# Editing a minibinder against a Cocleimonas TraR/DksA regulator

An arginine stood out at the binding site, one helical turn from a glutamate and close to a neighbouring helix bearing valines and a leucine. It belonged to the target, a TraR/DksA family transcriptional regulator from Cocleimonas.

Target sequence: MNNQTNNNSNGEYKKALQHLTQLQEELTQRLENLSADRSSSHSIDSSEQAVERENDEVVDQLENDTREELVQVQSAIKRIENGTYGICAKCEEEISPQRLQAIPYATLCIHCADA

Starting minibinder, 85 residues: PFFYLEGISLDKKKRRATFDLVNEDGEVLGSLKAKYVIAGGTIYFKPTKFDYPDNDYKSIHPFQAELDKNGEIVDQRIRVPLIRQ

This is the structural model for those sequences.
């Protein structure tokens, strides 16, 4: 019954989609783990409270960074579905396969990334 | 391009990490300092200082590594892409 197949069957895009899907799962799990860590009770010891406050700041920074990356990953998945994946959003040239292998959600070629 | 992080040194009291940035041959090209959090058997790094002589590369995205049952990092080196600024 559920025999849906995506029309975008390029092998290169299949590997990118697999990588992006795994990364989406990884970043989602990271948010869950960091959220659980923040919800843990804090010590009443004043020296440990200072360390716990600094830890909470790092968790906040990681959560923000992770949310930003997750948005990029989800957008890249949609670009594969829409047929625009792998094209630099600034100069419209192809993004190198090597760059996409390292950063599969990249939207800019290496030259435009430093704009 | 990407490189590797190895020579991992953890300061567990301050929850800080120091890494060597190396090429494929193990040649040290620079260094990275990061803060970290351990949650769910995974260690998560937030880079704070990246020392690399090529001024075009300024940072590395947050990254993670898995811990074994003894609390040691499983990976001996971590592959990272450098971020051009």
């Amino acid at each position: 019954m559920n025999n849906q197949t995506n029309n975008n069957s390029n092998g290169e895009y299949k590997k990118a989609l697999q990588h992006l899907t795994q990364l989406q799962e990884e970043l989602t799990q990271r948010l869950e783990n960091l959220s659980a860590d923040r919800s843990s009770s804090h010590s009443i010891d004043s020296s440990e409270q200072a360390v716990e406050r600094e830890n909470d700041e790092v968790v906040d920074q990681l959560e923000n960074d992770t949310r930003e990356e997750l948005v990029q990953v989800q957008s890249a998945i949609k670009r594969i579905e829409n047929g625009t994946y792998g094209i630099c959003a600034k100069c419209e040239e192809e993004i190198s396969p090597q760059r996409l292998q390292a950063i599969p959600y990249a939207t800019l070629c290496i030259h435009c990334a430093d704009a | 391009p990407f490189f590797y992080l190895e020579g991992i040194s953890l300061d567990k009291k301050k929850r800080r990490a120091t890494f060597d940035l190396v090429n494929e041959d193990g040649e040290v090209l620079g260094s990275l300092k990061a803060k970290y959090v351990i949650a769910g058997g995974t260690i998560y790094f937030k880079p704070t200082k990246f020392d690399y002589p090529d001024n075009d590369y300024k940072s590395i995205h947050p990254f993670q590594a898995e811990l074994d049952k003894n609390g040691e990092i499983v990976d001996q080196r971590i592959r990272v892409p450098l971020i051009r600024q």

All structures and binding changes described here were computed predictions, not experimental observations. Each round edited the baseline, meaning the best design up to that point.

## Round 1: R15Y/V37N

Binder R15, on strand 3, hydrogen-bonded to target N55, while binder V37, on strand 4, rested against target V58 and V59. The R15Y/V37N variant's affinity was estimated to be far below the baseline's. No reliable bound arrangement emerged. A polar asparagine probably suited the valines poorly, though replacing the arginine may also have mattered.

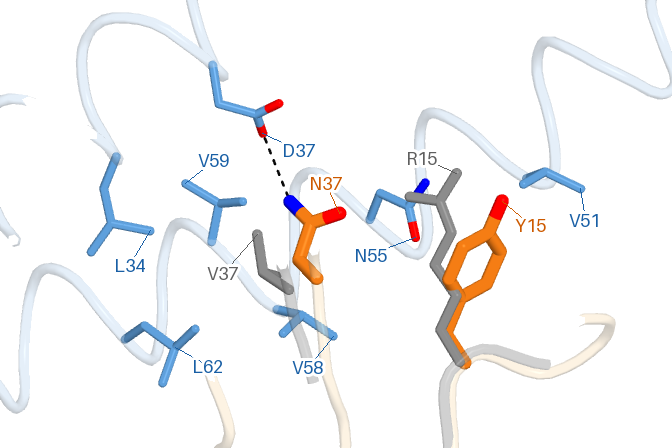
R15Y/V37N, with old side chains gray, new ones orange, and target residues including N55, V58 and V59 blue. Throughout, dashed lines are the polar contacts of just the one model drawn; a bond that most other predictions lack is treated as absent in the text.

## Round 2: R16W/K46T

Binder R16 grazed target E54. Binder K46, on strand 5, lay against target L62 and formed a salt bridge with D65. Following R16W/K46T, the binder was expected to bind much less tightly. Its placement became uncertain. Threonine may have been too short to replace lysine's contacts, or tryptophan too bulky.

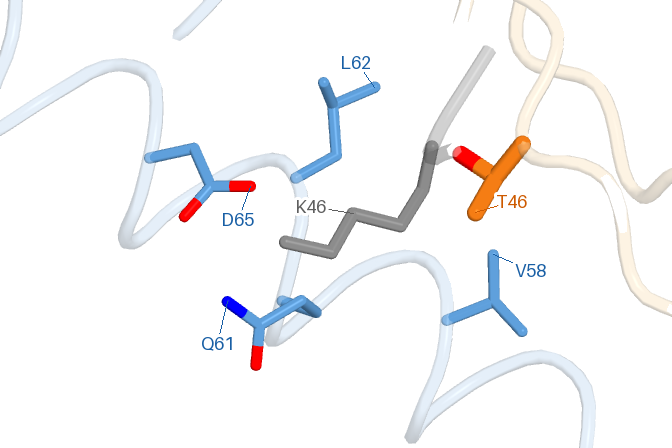
K46T beside target V58, Q61, L62 and D65.

## Round 3: V37Q/Q85N

Binder V37 sat on target V58 and V59, and the binder's terminal Q85 brushed target D114. V37Q/Q85N was flagged in the prediction as probably far looser than the baseline. The complex could not be modelled with confidence. Since Q85 had touched so little, suspicion fell on putting another amide against the target's valines.

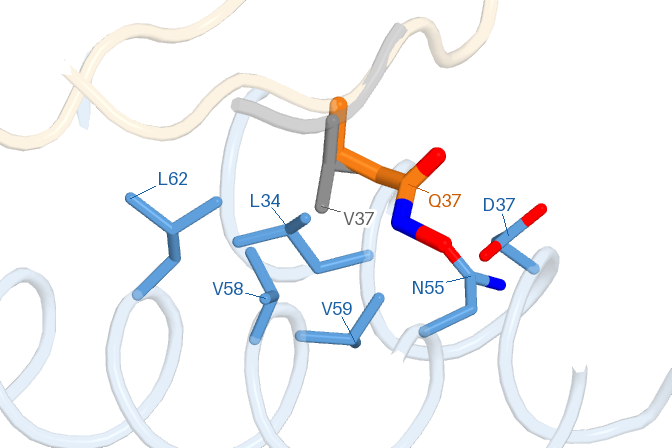
V37Q among target L34, V58, V59 and L62.

## Round 4: A39I/Q64E

Binder A39, on strand 4, touched target N33. Binder Q64, on strand 6, leaned on target E26 and hydrogen-bonded to R30, the site's arginine. With A39I/Q64E, predicted binding held steady, and neither edit was kept.

The isoleucine reached target L34 and D37, and the glutamate formed a salt bridge with R30. Binder H61 met target E69 and the binder's P62 backbone hydrogen-bonded to target R30, but binder Y44 lost its packing against target N33. Gains and losses may have cancelled.

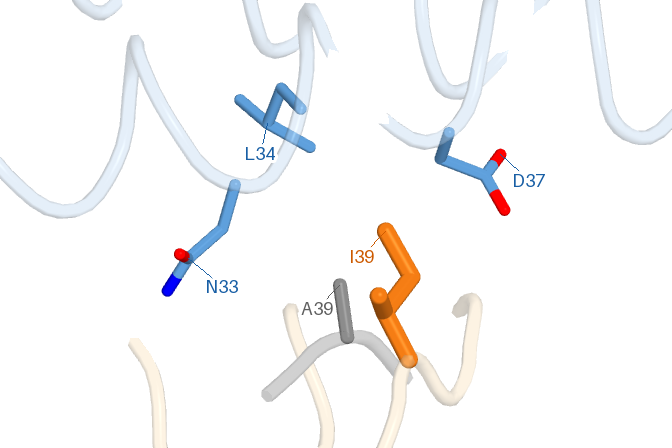
A39I beside target N33, L34 and D37.

## Round 5: P1I/R84N

Binder P1 had no lasting target contact, while loop residue R84 formed a salt bridge with target D114. P1I/R84N produced modelled binding roughly equivalent to that of the baseline, which stayed in place. The isoleucine skimmed target Q98 and A102, the asparagine met target I110, and binder P81 settled against target A102. The salt bridge therefore seemed replaceable.

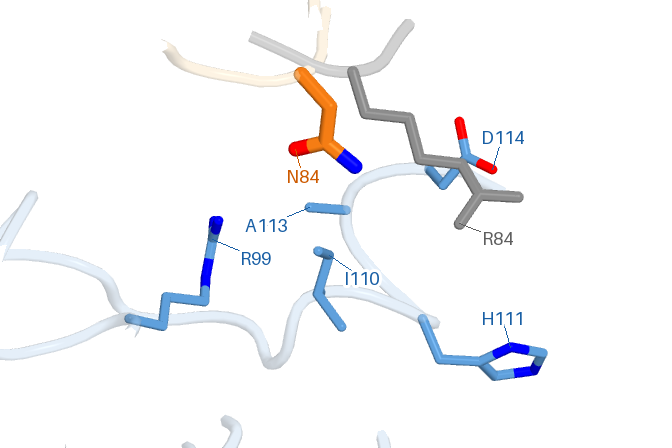
R84N near target I110 and D114.

## Round 6: G40V/Y44F

Binder G40 lay in a loop without a steady partner. Binder Y44, on strand 5, pressed against target R30 and N33 and hydrogen-bonded to the latter. The computed binding call for G40V/Y44F was a large loss. No dependable pose remained. Phenylalanine lacks tyrosine's hydrogen-bonding hydroxyl, a plausible cause, but a branched valine could also have strained the loop.

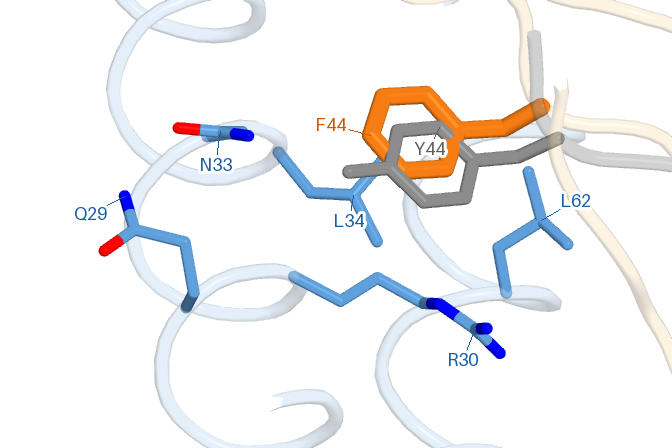
Y44F beside target R30, N33 and L34.

## Round 7: F3Y/G40K

Neither binder F3, on strand 1, nor G40 touched the target consistently. The F3Y/G40K variant's affinity was estimated to be higher than the baseline's, and both edits were carried forward.

The lysine lay against target N33, and binder P81 gained contact with target A102. The tyrosine still had no steady partner. Extending the interface from the loop was the more visible explanation, although neither edit was tested alone.

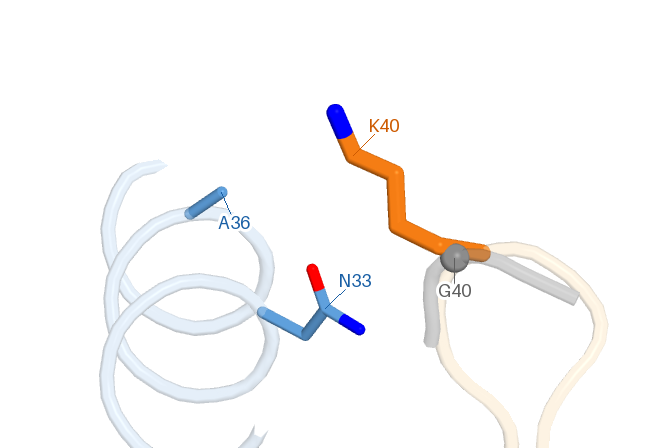
G40K beside target N33 and A36.

## Round 8: I38K/A39K

On strand 4, binder I38 grazed target D37, and binder A39 fitted against target N33 and D37. Following I38K/A39K, the binder was expected to bind less tightly than the baseline.

Binder K38 found no partner, while K39 reached target L34, D37 and V59. Binder Y44 gained target L34, but both it and K40 lost packing against target N33, as did binder Q64 against target E26. The longer side chain at 39 may have displaced its neighbours.

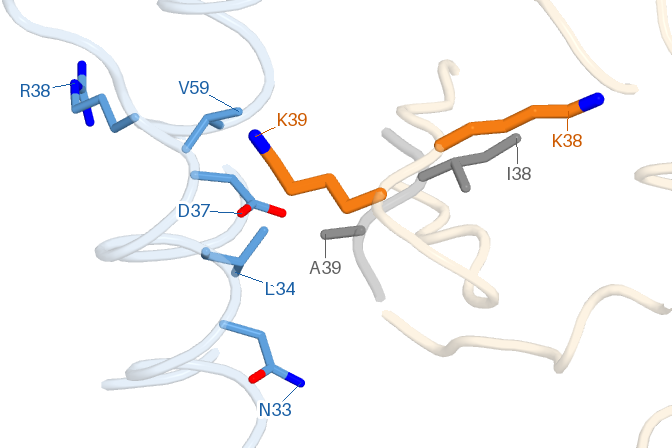
I38K/A39K near target N33, L34, D37 and V59.

## Round 9: R15I/Y44I

Binder R15 hydrogen-bonded to target N55, and binder Y44 to target N33 while also covering R30. R15I/Y44I was flagged as probably looser than the baseline in the model. Binder I15 lost touch with the target, while I44 nestled against target R30, L34 and L62. Extra hydrophobic contact apparently did not repay the missing hydrogen bonds.

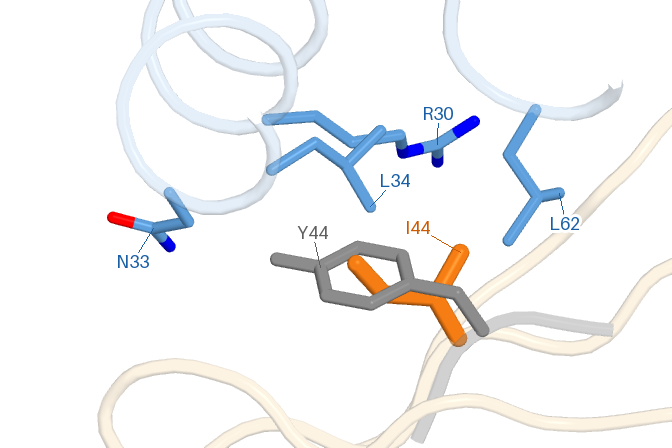
Y44I among target R30, N33, L34 and L62.

## Round 10: F2L/I38R

Binder F2, on strand 1, lightly touched target Q101, as binder I38 did target D37. With F2L/I38R, predicted binding weakened. The leucine made no steady contact, and the arginine only skimmed target D37 despite their opposite charges. These small contact changes did not explain the loss.

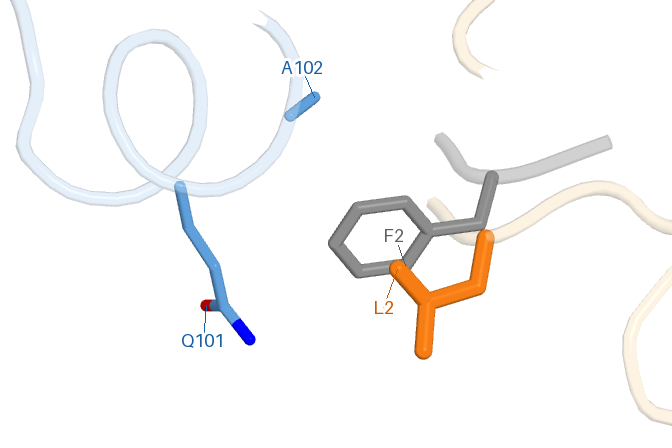
F2L near target Q101 and A102.

## Round 11: F2W/A39R

Binder F2 brushed target Q101, and binder A39 sat against target N33 and D37. F2W/A39R, compared with the baseline, produced looser modelled binding. The tryptophan made fuller contact with target Q101. The arginine touched only target N33, which binder K40 no longer reached. As in round 8, a long cationic residue at 39 may have disturbed the adjacent lysine.

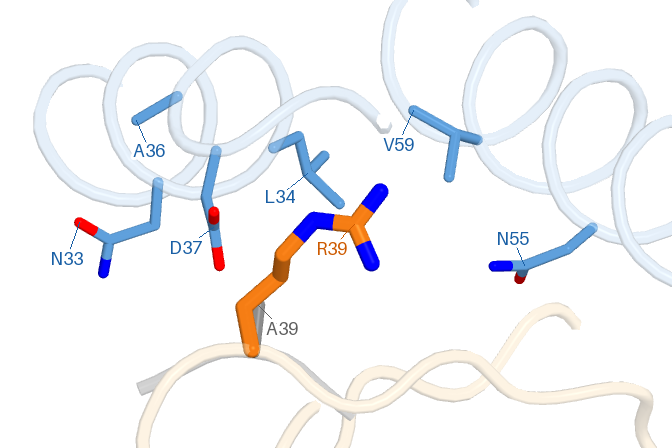
A39R near target N33, L34 and D37.

## Round 12: V37E/R84F

Binder V37 contacted target V58, V59 and L62, while binder R84 paired with target D114. The computed binding call for V37E/R84F was a large loss.

The glutamate kept contact with target V59 but sat near the likewise negative target D37. The phenylalanine met target I110 and made a backbone hydrogen bond to R99. Binder Y44 gained target L62, and the binder's P62 backbone bonded to target R30. Charge repulsion and poorer hydrophobic packing at 37 seemed the likeliest causes, consistent with the earlier polar replacements.

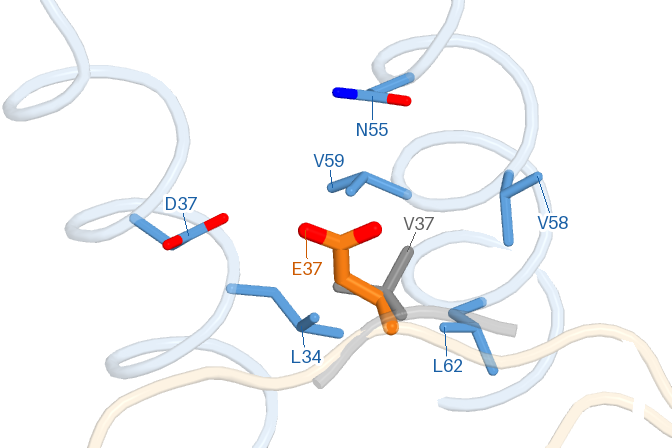
V37E among target D37, V58, V59 and L62.

## Round 13: F2H/K49S

Binder F2 had only glancing contact with target Q101, and binder K49, on strand 5, had no steady partner. The F2H/K49S variant's affinity was estimated to be close to the baseline's, so neither edit was kept. Neither new residue engaged the target, suggesting that little was at stake at either position in this baseline.

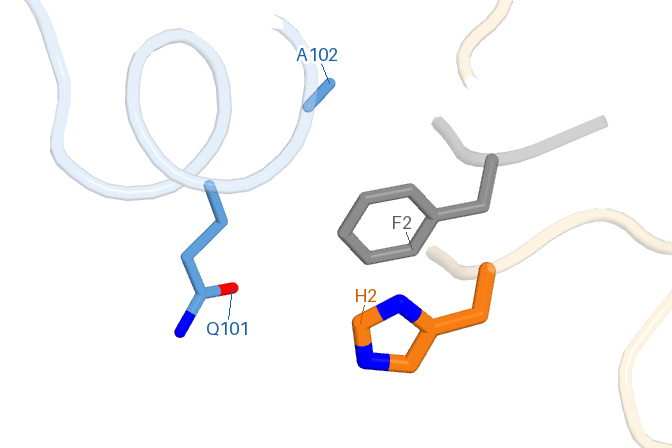
F2H near target Q101 and A102.

## Round 14: K46L/H61P

Binder K46 lay along target Q61 and L62 and formed a salt bridge with D65. Binder H61, in a loop, hydrogen-bonded to target Y105. Following K46L/H61P, the binder was expected to bind more tightly, and this variant became the baseline.

The leucine covered target V58 as well as Q61 and L62, while the proline just brushed target E69 and Y105. The salt bridge and hydrogen bond disappeared, as did binder P81's contact with target A102. Leucine plausibly matched the hydrophobic helix face, with more reach than round 2's threonine. Proline may also have stiffened the loop, so the credit could not be divided.

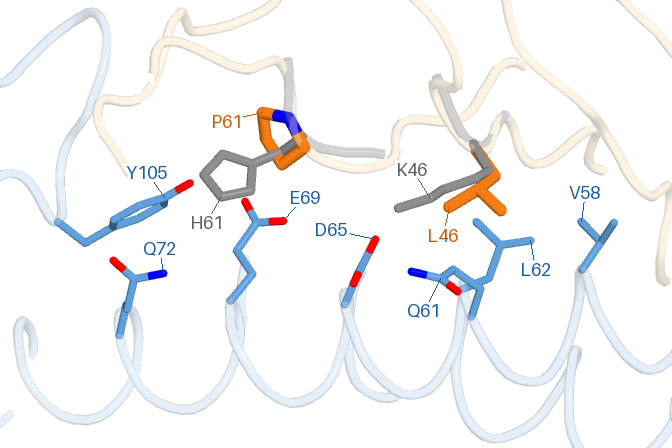
K46L/H61P with target V58, Q61, L62, D65, E69 and Y105.

## Round 15: F2H/Q64E

In this baseline, binder F2 rested on target Q101 and A102. Binder Q64 still touched target E26 and hydrogen-bonded to R30. The prediction flagged F2H/Q64E as probably looser than the baseline. The histidine lost the ring's contacts. The glutamate formed a salt bridge with target R30 but lay against the negative E26. Either lost packing or repulsion could have been responsible.

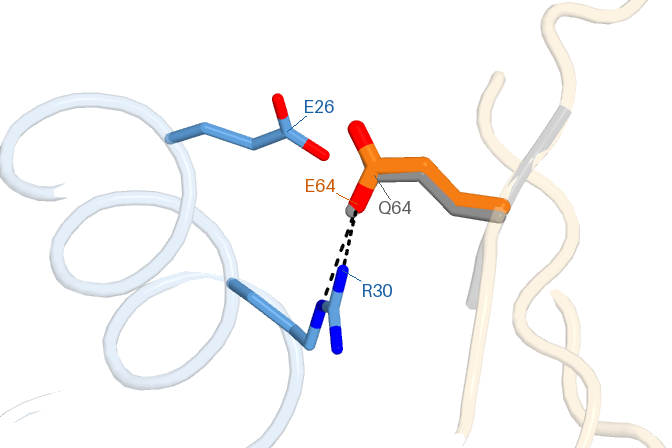
Q64E beside target E26 and R30.

## Round 16: G7N/Q64E

Binder G7 lay in a loop without stable target contact, while Q64 spanned target E26 and R30. With G7N/Q64E, predicted binding weakened.

The asparagine found no partner, and the glutamate again paired with target R30 while crowding E26. The repeat suggested that repulsion outweighed the salt bridge, though an effect of G7N on the loop remained possible. In round 4, where Q64E was tolerated alongside A39I, that close approach to target E26 had not appeared.

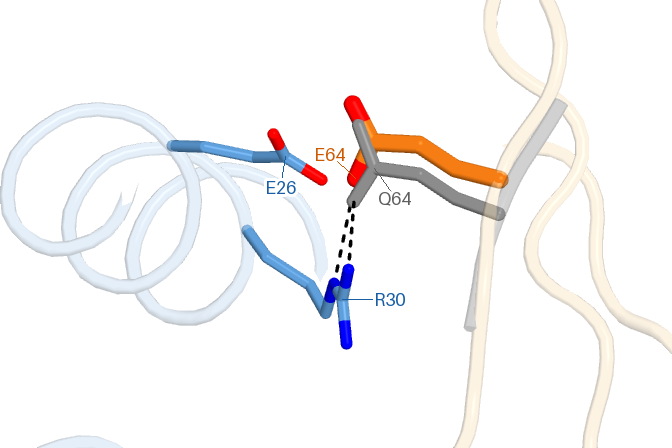
Q64E with target E26 and R30.

## The resulting design

The best design came from round 14 and carried F3Y/G40K/K46L/H61P. It was predicted to bind more tightly than the start, with a confidently modelled interface.

Final sequence: PFYYLEGISLDKKKRRATFDLVNEDGEVLGSLKAKYVIAKGTIYFLPTKFDYPDNDYKSIPPFQAELDKNGEIVDQRIRVPLIRQ

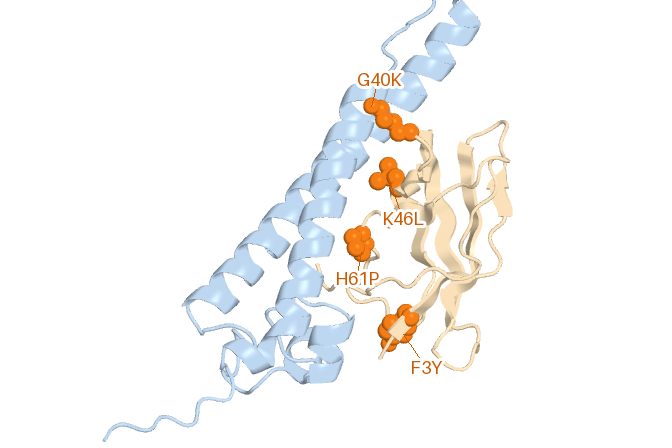
The whole final complex, with the target pale blue, the binder pale orange and the F3Y/G40K/K46L/H61P side chains as orange spheres.

## What this target wanted from a binder

The predictions favored hydrophobic side chains against target V58, V59 and L62: valine at binder position 37 and leucine at 46, supported by binder K35 and P62. Around target R30 and N33, they favored binder Y44 and a neutral Q64 for hydrogen bonding, alanine at 39 (isoleucine was tolerated) and lysine at 40. Binder K40 arrived with Y3, and L46 with P61, so their individual benefits remained inferences.

At the edges, binder R15 hydrogen-bonded to target N55, and binder R16 paired with target E54. Binder F2 covered target Q101 and A102, and binder I83 met target I103 and Y105. Binder R84's contact with target D114 appeared replaceable.

The predictions disfavored binders with polar or acidic residues at 37, long cationic residues at 38 or 39, or replacements for R15 and Y44. A salt bridge alone was a poor guide to predicted affinity, especially at target R30, where an acidic partner also risked meeting E26.